# Recognizing a helix, a sheet and an acidic loop

A surface that mixes charged groups with exposed rings and polypeptide backbone poses a problem of balance: a binder must cover nonpolar patches while compensating the polar groups it strips of water. Here the surface belongs to a DUF6318 domain-containing protein from Actinomycetaceae, and the binder is an antibody Fv. All structures and binding effects are computed, not measured.

Target sequence: MSEDSVAGAIAAGQYLFTLLDYATITGDIAPLSPLAGEQCDWCQHQIAKREETDFRPRQATVFSFSDARGRWNDPIAAYTVQFSVSHPPNPVMNRKGAEKTDRAEEFFVTMRIFRSGSNWIVDAVGMNDDILDGGV

Starting Fv: VH: QVQLVQSGAEVKKPGASVKVSCKASGYTFTPDFAHWVRQAPGQGLEWMGWIGENPELTNFAQIFQGRVTLTRDTSISTAYMDLNRLKSDDTAVYYCARDADGGTFLSRFQFRVWGAGTTVTVSS VL: DIQMTQSPSSLSASVGDRVTITCQASQDFFNYINWYQQQPGKAPKLLIYDIHKQETGVPSRFSGSGSGTDFTFTISSLQPEDIGTYYCQQLFFDFTFGGGTKLEIK

Predicted structure:
Amino acid sequence: MSEDSVAGAIAAGQYLFTLLDYATITGDIAPLSPLAGEQCDWCQHQIAKREETDFRPRQATVFSFSDARGRWNDPIAAYTVQFSVSHPPNPVMNRKGAEKTDRAEEFFVTMRIFRSGSNWIVDAVGMNDDILDGGV
Amino acid sequence: QVQLVQSGAEVKKPGASVKVSCKASGYTFTPDFAHWVRQAPGQGLEWMGWIGENPELTNFAQIFQGRVTLTRDTSISTAYMDLNRLKSDDTAVYYCARDADGGTFLSRFQFRVWGAGTTVTVSS
Amino acid sequence: DIQMTQSPSSLSASVGDRVTITCQASQDFFNYINWYQQQPGKAPKLLIYDIHKQETGVPSRFSGSGSGTDFTFTISSLQPEDIGTYYCQQLFFDFTFGGGTKLEIK
């Protein structure tokens, strides 16, 4: 993750999800702030959800990654990183005690990531089902 | 049923401002984003911006920077779009749109539920 | 900014015809594309998301395909209620809509 390379960018992208899981467990979003770029709307929303008391996962969100790939993209001066991500069913509860289970999902993530000084910055995240439809 | 109910039509003079409201109902879990989209007469759809569950989280299309303000009042499940320094070419129908689903670990930007629109007419 | 060019800008077709609408982007946006129908006097309605996935309750005659920068929306057998304007939208970099395709029924 420390190197300005495709492998480093992939590691940084997957680490964002690891930090989201850490924030889910602990409520501590501070490690996310250096990695989650201010222009990353998806990132900032995920941070805000973990700061909110209205939405509480009852257990860790265990993320699994596969099929990672990445490249430098000259037109946007950033790395494009892609991988499949999955998580198991997770129970959630709102502040009023209403419960549901967020179902198990597998989806495909596309991230724009660049190096700023010694830090990685995730600048954008996109998700869709189409590429991650593995059937059942 | 999830619904978005918008405020009524407005007639404004150039240089004035307008505030359009969008009330959400039928949600058990608070939706992630509220989007604003406008459509001038005979024209296409133009995304204006969004406001997040945290009202400090906003994003705007570049052409609206400095003229649009997005706010919300969570106690009444209502989002607001303020557009200032109105010009005649701001005459349009203004829509709010949101996802139908909330309370998920990983959020998506989707435009599944739309309000019926609010007509804003700017004329001298 | 990603530019979304939609073609044709208008078309007229008969009931039962196959209708094809295209959307071309100025750069790759990694397949985060939706298609909407807007009937006269109504709000837009999501028909297709993630290239080809039908939204709940959408008839099977509506479909989407494509990749990269070139995407296609198809109505396999046009029905009278399909009158309206159709829009593509990219959802990765920003939420830019295509210019629209006005569909009229003969």

Numbering is sequential along each chain, not by an antibody scheme. Binder residues are marked heavy or light, and unmarked residues belong to the target. Each step makes one substitution in the incumbent, the best design so far, and is judged against it.

## The acidic loop and neighboring strands

Step 1, heavy R108E, reverses the charge of a CDR-H3 arginine that forms salt bridges with Glu105 and Asp129. Taken on its own, the substitution appears binding-neutral in the prediction, and the incumbent stays. The glutamate lies against Asn128, near the like charge of Asp129. The pose shifts, and new heavy-chain contacts with Gln44, Ala48 and Glu52 may offset the lost bridges.

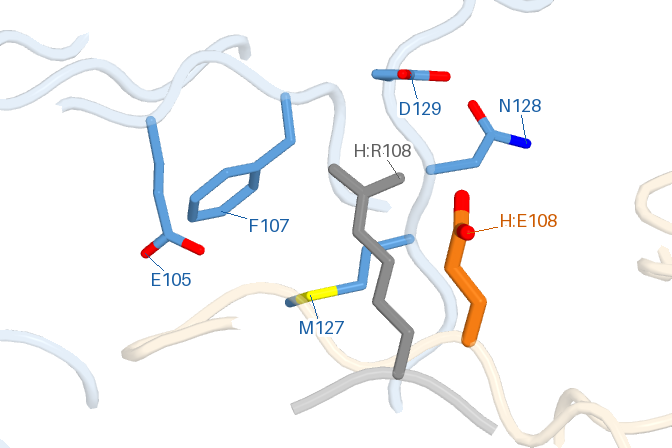
Heavy R108E near Glu105, Asn128 and Asp129, with the old side chain gray, the new one orange and target residues blue. The close-ups each come from a single predicted structure, whose polar contacts are dashed; the discussion ignores those that don't recur across predictions.

Step 2, light D50Y, replaces a CDR-L2 aspartate that touches Asn128 and hydrogen-bonds to the backbone of Asp129, despite their like charges. When it is introduced, the complex is predicted to be far weaker. The variant has no reliable pose, so contacts cannot explain the loss. The ring may simply be too bulky here.

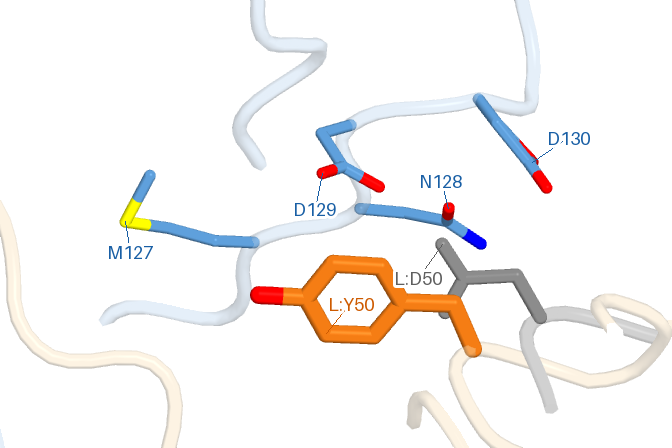
Light D50Y beside Met127, Asn128, Asp129 and Asp130.

Step 3, light F92V, alters a CDR-L3 ring lying across the strand residues Thr110, Ala124, Val125 and Gly126. For this substitution, the computed binding verdict is strongly unfavorable. Again no dependable pose emerges. Glycine leaves a strand's backbone open to a flat ring, and valine is probably too short to cover that patch.

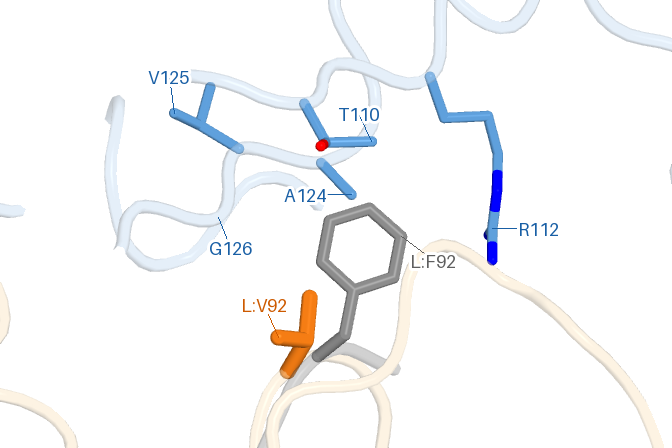
Light F92V, laid onto the earlier design's pose, with Thr110, Ala124, Val125 and Gly126.

## CDR-H3 against the helix

Step 4, heavy F109P, exchanges a ring that rests on the helical residues Asp41 and Trp42. Modelling it suggests much poorer binding, and the starting design remains the incumbent. The variant cannot be placed with confidence. Proline both removes aromatic surface and constrains the loop's backbone, and either could be responsible.

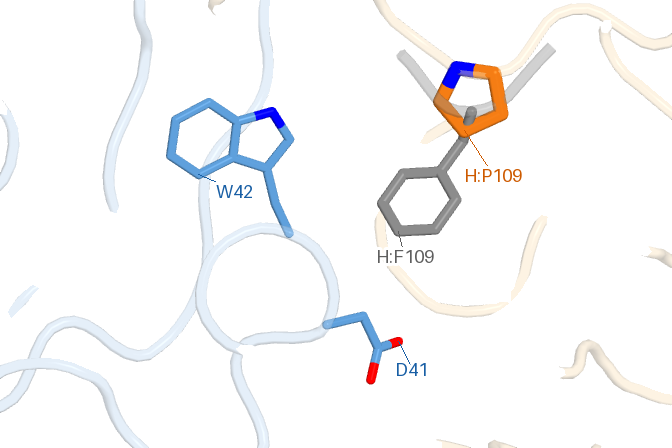
Heavy F109P, laid onto the earlier design's pose, with Asp41 and Trp42.

Step 5, heavy S107I, replaces a serine that makes a backbone hydrogen bond with Trp42 and further hydrogen bonds to His45 and Gln46. Its predicted effect on binding is to strengthen it, and the variant becomes the incumbent. Isoleucine packs against the same three residues, suggesting that covering them is worth more than the serine's polar bonds.

The pose also shifts. Heavy Gly103 gains a backbone hydrogen bond with Lys49, and heavy Thr104 gains others with Arg50 and Glu105, while CDR-H1 loses contacts with Val92 and Asn94. Some of the benefit may come from this reseating.

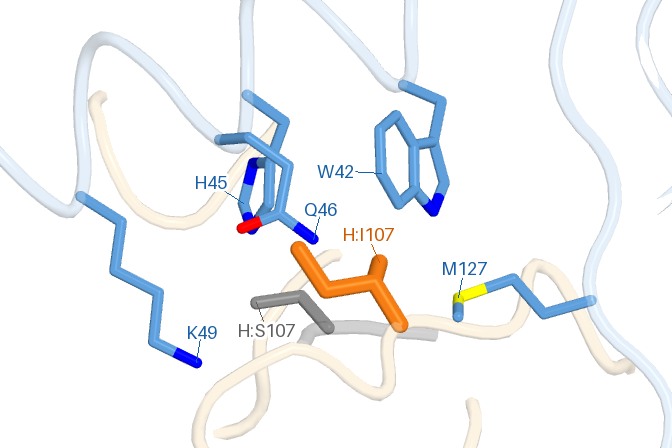
Heavy S107I with Trp42, His45, Gln46 and Lys49.

## CDR-L1 and CDR-H3 across the site

Step 6, light Y32F, removes the hydroxyl from a CDR-L1 tyrosine that now touches Asn128 and hydrogen-bonds to the backbone of Asp130. Taken on its own, it appears to disfavor binding in the model. Phenylalanine contacts Thr110, Gly126, Asn128 and Leu132, but the hydrogen bond is gone, as are some neighboring CDR-L1 contacts. Broader packing apparently does not repay the loss of the hydroxyl.

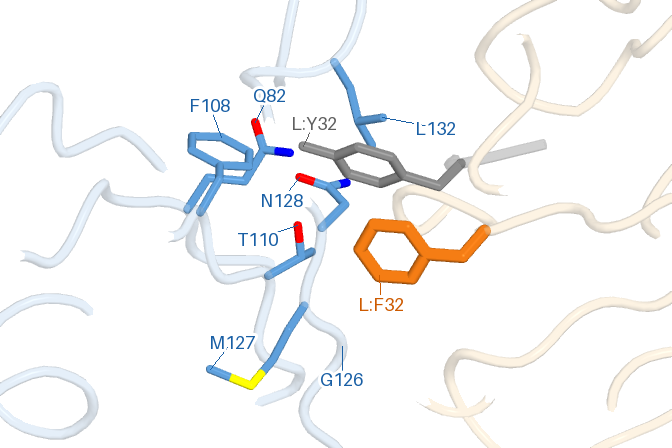
Light Y32F among Thr110, Gly126, Asn128 and Leu132.

Step 7, light F30L, changes a CDR-L1 ring that spans Arg69, Gly70, Arg71, Thr80, Gln82 and Thr110. When leucine is introduced, the modelled complex is about as tight as before, and the incumbent stands. Leucine keeps only Thr80 and Thr110, which suggests that nonpolar cover of these strand threonines is the position's main contribution.

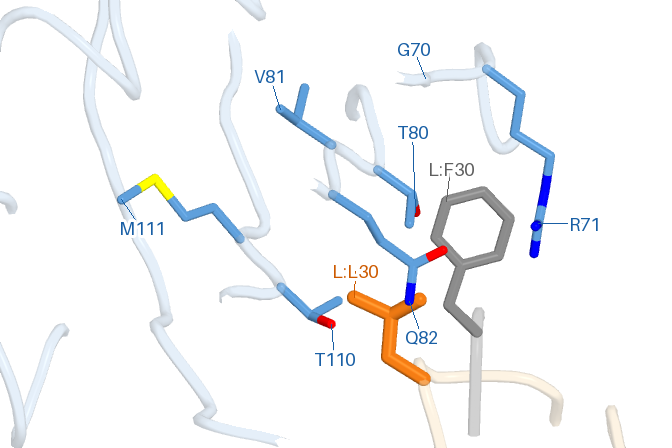
Light F30L with Arg71, Thr80, Gln82 and Thr110.

Step 8, heavy I107T, replaces the isoleucine lying against Trp42, His45 and Gln46. Here the predicted binding verdict is unfavorable, so isoleucine stays. Threonine touches His45 and restores serine-like hydrogen bonds with Trp42 and Gln46, but the pose moves and heavy Thr104 loses its backbone bonds with Arg50 and Glu105. Since threonine and isoleucine are both beta-branched, the preference probably reflects nonpolar bulk more than branching.

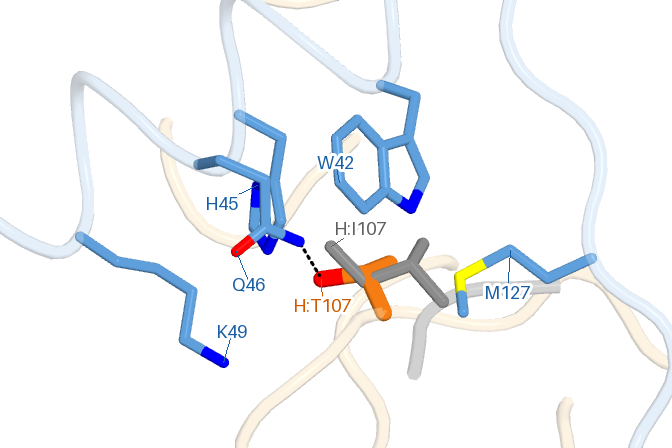
Heavy I107T beside Trp42, His45 and Gln46.

Step 9, light F30N, puts an amide in place of the ring covering Thr80, Thr110 and their neighbors. The calculation suggests poorer binding to the target. Asparagine only grazes Thr110 and Leu132, and the shifted pose rearranges heavy-chain contacts along the helix. Leucine is similar in size and is tolerated, so polarity is the likelier cause.

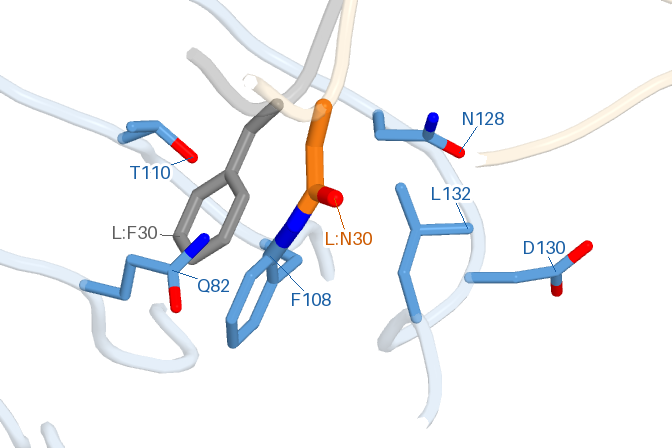
Light F30N, with the old binder laid onto the new pose, near Gln82, Thr110 and Leu132.

## The edges of the interface

Step 10, heavy L57K, puts a charge on a CDR-H2 position whose leucine contacts Gln44 and His45. Its expected effect on binding is to leave it much as is, and leucine is retained. Lysine settles against Ala48, farther along the helix, without forming a salt bridge. One modest contact seems to stand in for another.

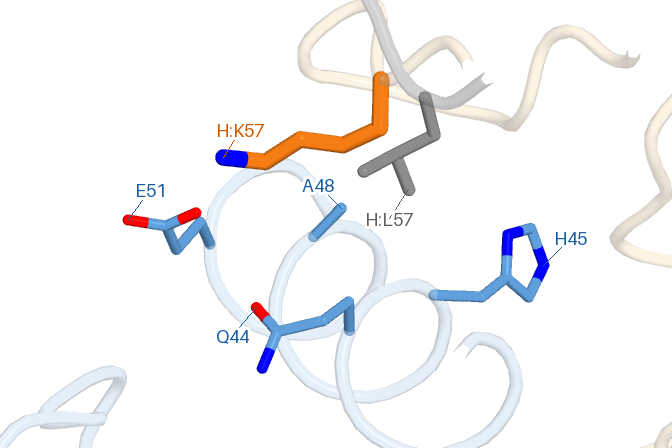
Heavy L57K with Gln44, His45, Ala48 and Glu51.

Step 11, light F29V, shortens a CDR-L1 side chain that leans on Asn73 and Ile76. Taken on its own, it appears to favor binding in the prediction, and it joins heavy S107I in the incumbent. Valine makes no persistent target contact, so its own interactions do not explain the gain. Elsewhere, heavy Phe105 reaches Thr61, heavy Leu106 reaches Asp129 and heavy Phe109 reaches His45, while some CDR-H2 and CDR-L1 contacts lapse. Removing the ring may let CDR-H3 settle more favorably.

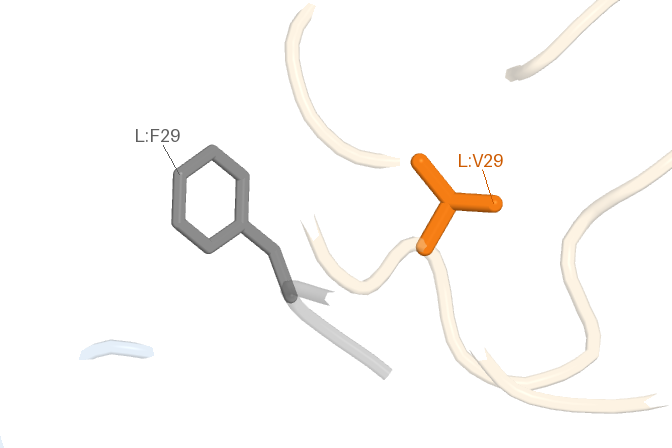
Light F29V, with the old binder laid onto the new pose and no target residue close enough to be drawn.

Step 12, heavy E56R, reverses the charge of a CDR-H2 glutamate that has no lasting contact with the target. When it is introduced, the complex is predicted to be essentially no different, and the substitution is not carried forward. Arginine forms a salt bridge with Glu51, and heavy Asp101 gains one with Lys49. Such pairs may return little more than it costs to desolvate and order them.

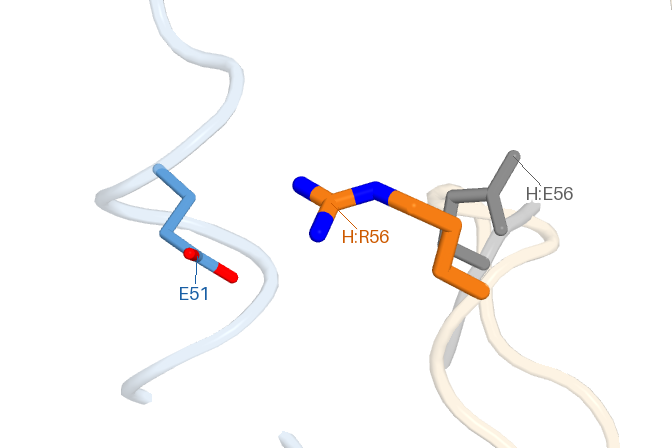
Heavy E56R beside Glu51.

## Aromatic contacts on helix and sheet

Step 13, heavy F109Y, adds a hydroxyl to the CDR-H3 ring that now sits against Trp42 and His45. The computed binding verdict is neutral, and phenylalanine stays. Tyrosine preserves both contacts and adds a hydrogen bond to His45. Together with the proline result, this suggests that a ring on an unconstrained backbone suits the position, while the hydroxyl adds little.

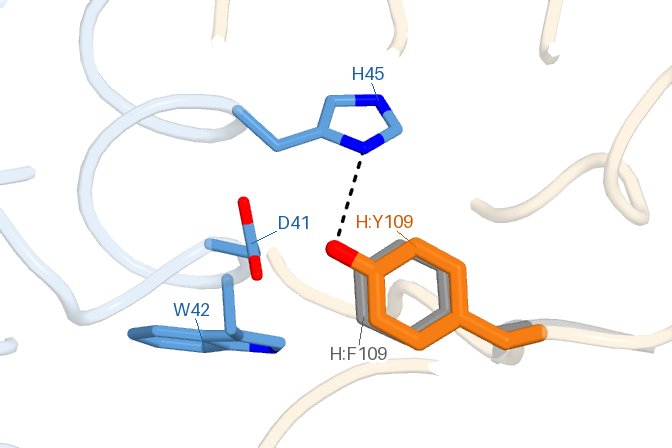
Heavy F109Y with Asp41, Trp42 and His45.

Step 14, light F30Y, adds a hydroxyl to the CDR-L1 ring, which in this incumbent covers Thr80 and Thr110. Modelling it suggests far poorer binding. Tyrosine keeps both contacts and hydrogen-bonds to Thr80, so the local picture does not explain the loss. Farther away, heavy Phe29 gains contacts with Met93, Asn94 and Ala98, but CDR-H3 loses hydrogen bonds with Lys49, Arg50 and Asp102. Accommodating the hydroxyl may disturb that distant loop.

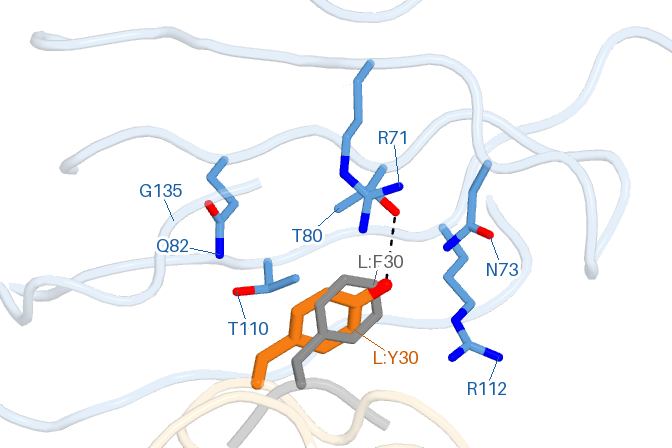
Light F30Y among Arg71, Thr80, Gln82 and Thr110.

## The interface as a whole

The best design carries heavy S107I + light F29V. Its interface is modelled with confidence, and it is predicted to bind far better than the starting Fv.

Final Fv: VH: QVQLVQSGAEVKKPGASVKVSCKASGYTFTPDFAHWVRQAPGQGLEWMGWIGENPELTNFAQIFQGRVTLTRDTSISTAYMDLNRLKSDDTAVYYCARDADGGTFLIRFQFRVWGAGTTVTVSS VL: DIQMTQSPSSLSASVGDRVTITCQASQDVFNYINWYQQQPGKAPKLLIYDIHKQETGVPSRFSGSGSGTDFTFTISSLQPEDIGTYYCQQLFFDFTFGGGTKLEIK

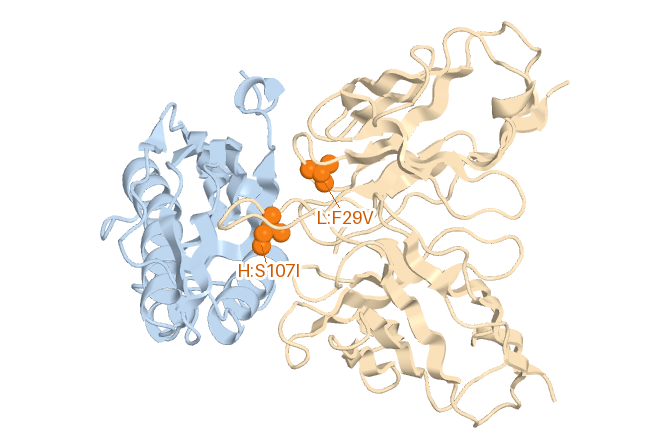
The final complex, with the target pale blue, the binder pale orange and the side chains changed by heavy S107I + light F29V as orange spheres.

On the helix, the predictions favor nonpolar cover: heavy Ile107 against His45 and Gln46, and phenylalanine or tyrosine at heavy position 109 against Trp42 and His45. In the final model, heavy residues 103 to 106 supply backbone hydrogen bonds, and heavy Phe105 nests among Phe17, Leu20, Phe63 and Phe107, although no step tests these positions.

On the sheet, the predictions favor light Phe92 over Ala124 to Gly126, light Tyr32 with its hydroxyl, and phenylalanine or leucine at light position 30 over Thr80 and Thr110. The smaller valine is preferred to phenylalanine at light position 29.

They disfavor small polar residues at heavy position 107, proline at heavy 109, valine at light 92, tyrosine in place of light Asp50, and an amide or hydroxyl at light 30. The charge changes at heavy positions 56, 57 and 108 make little predicted difference, so well-fitted nonpolar packing that preserves the hydrogen bonds of CDR-H3 looks more promising than additional salt bridges.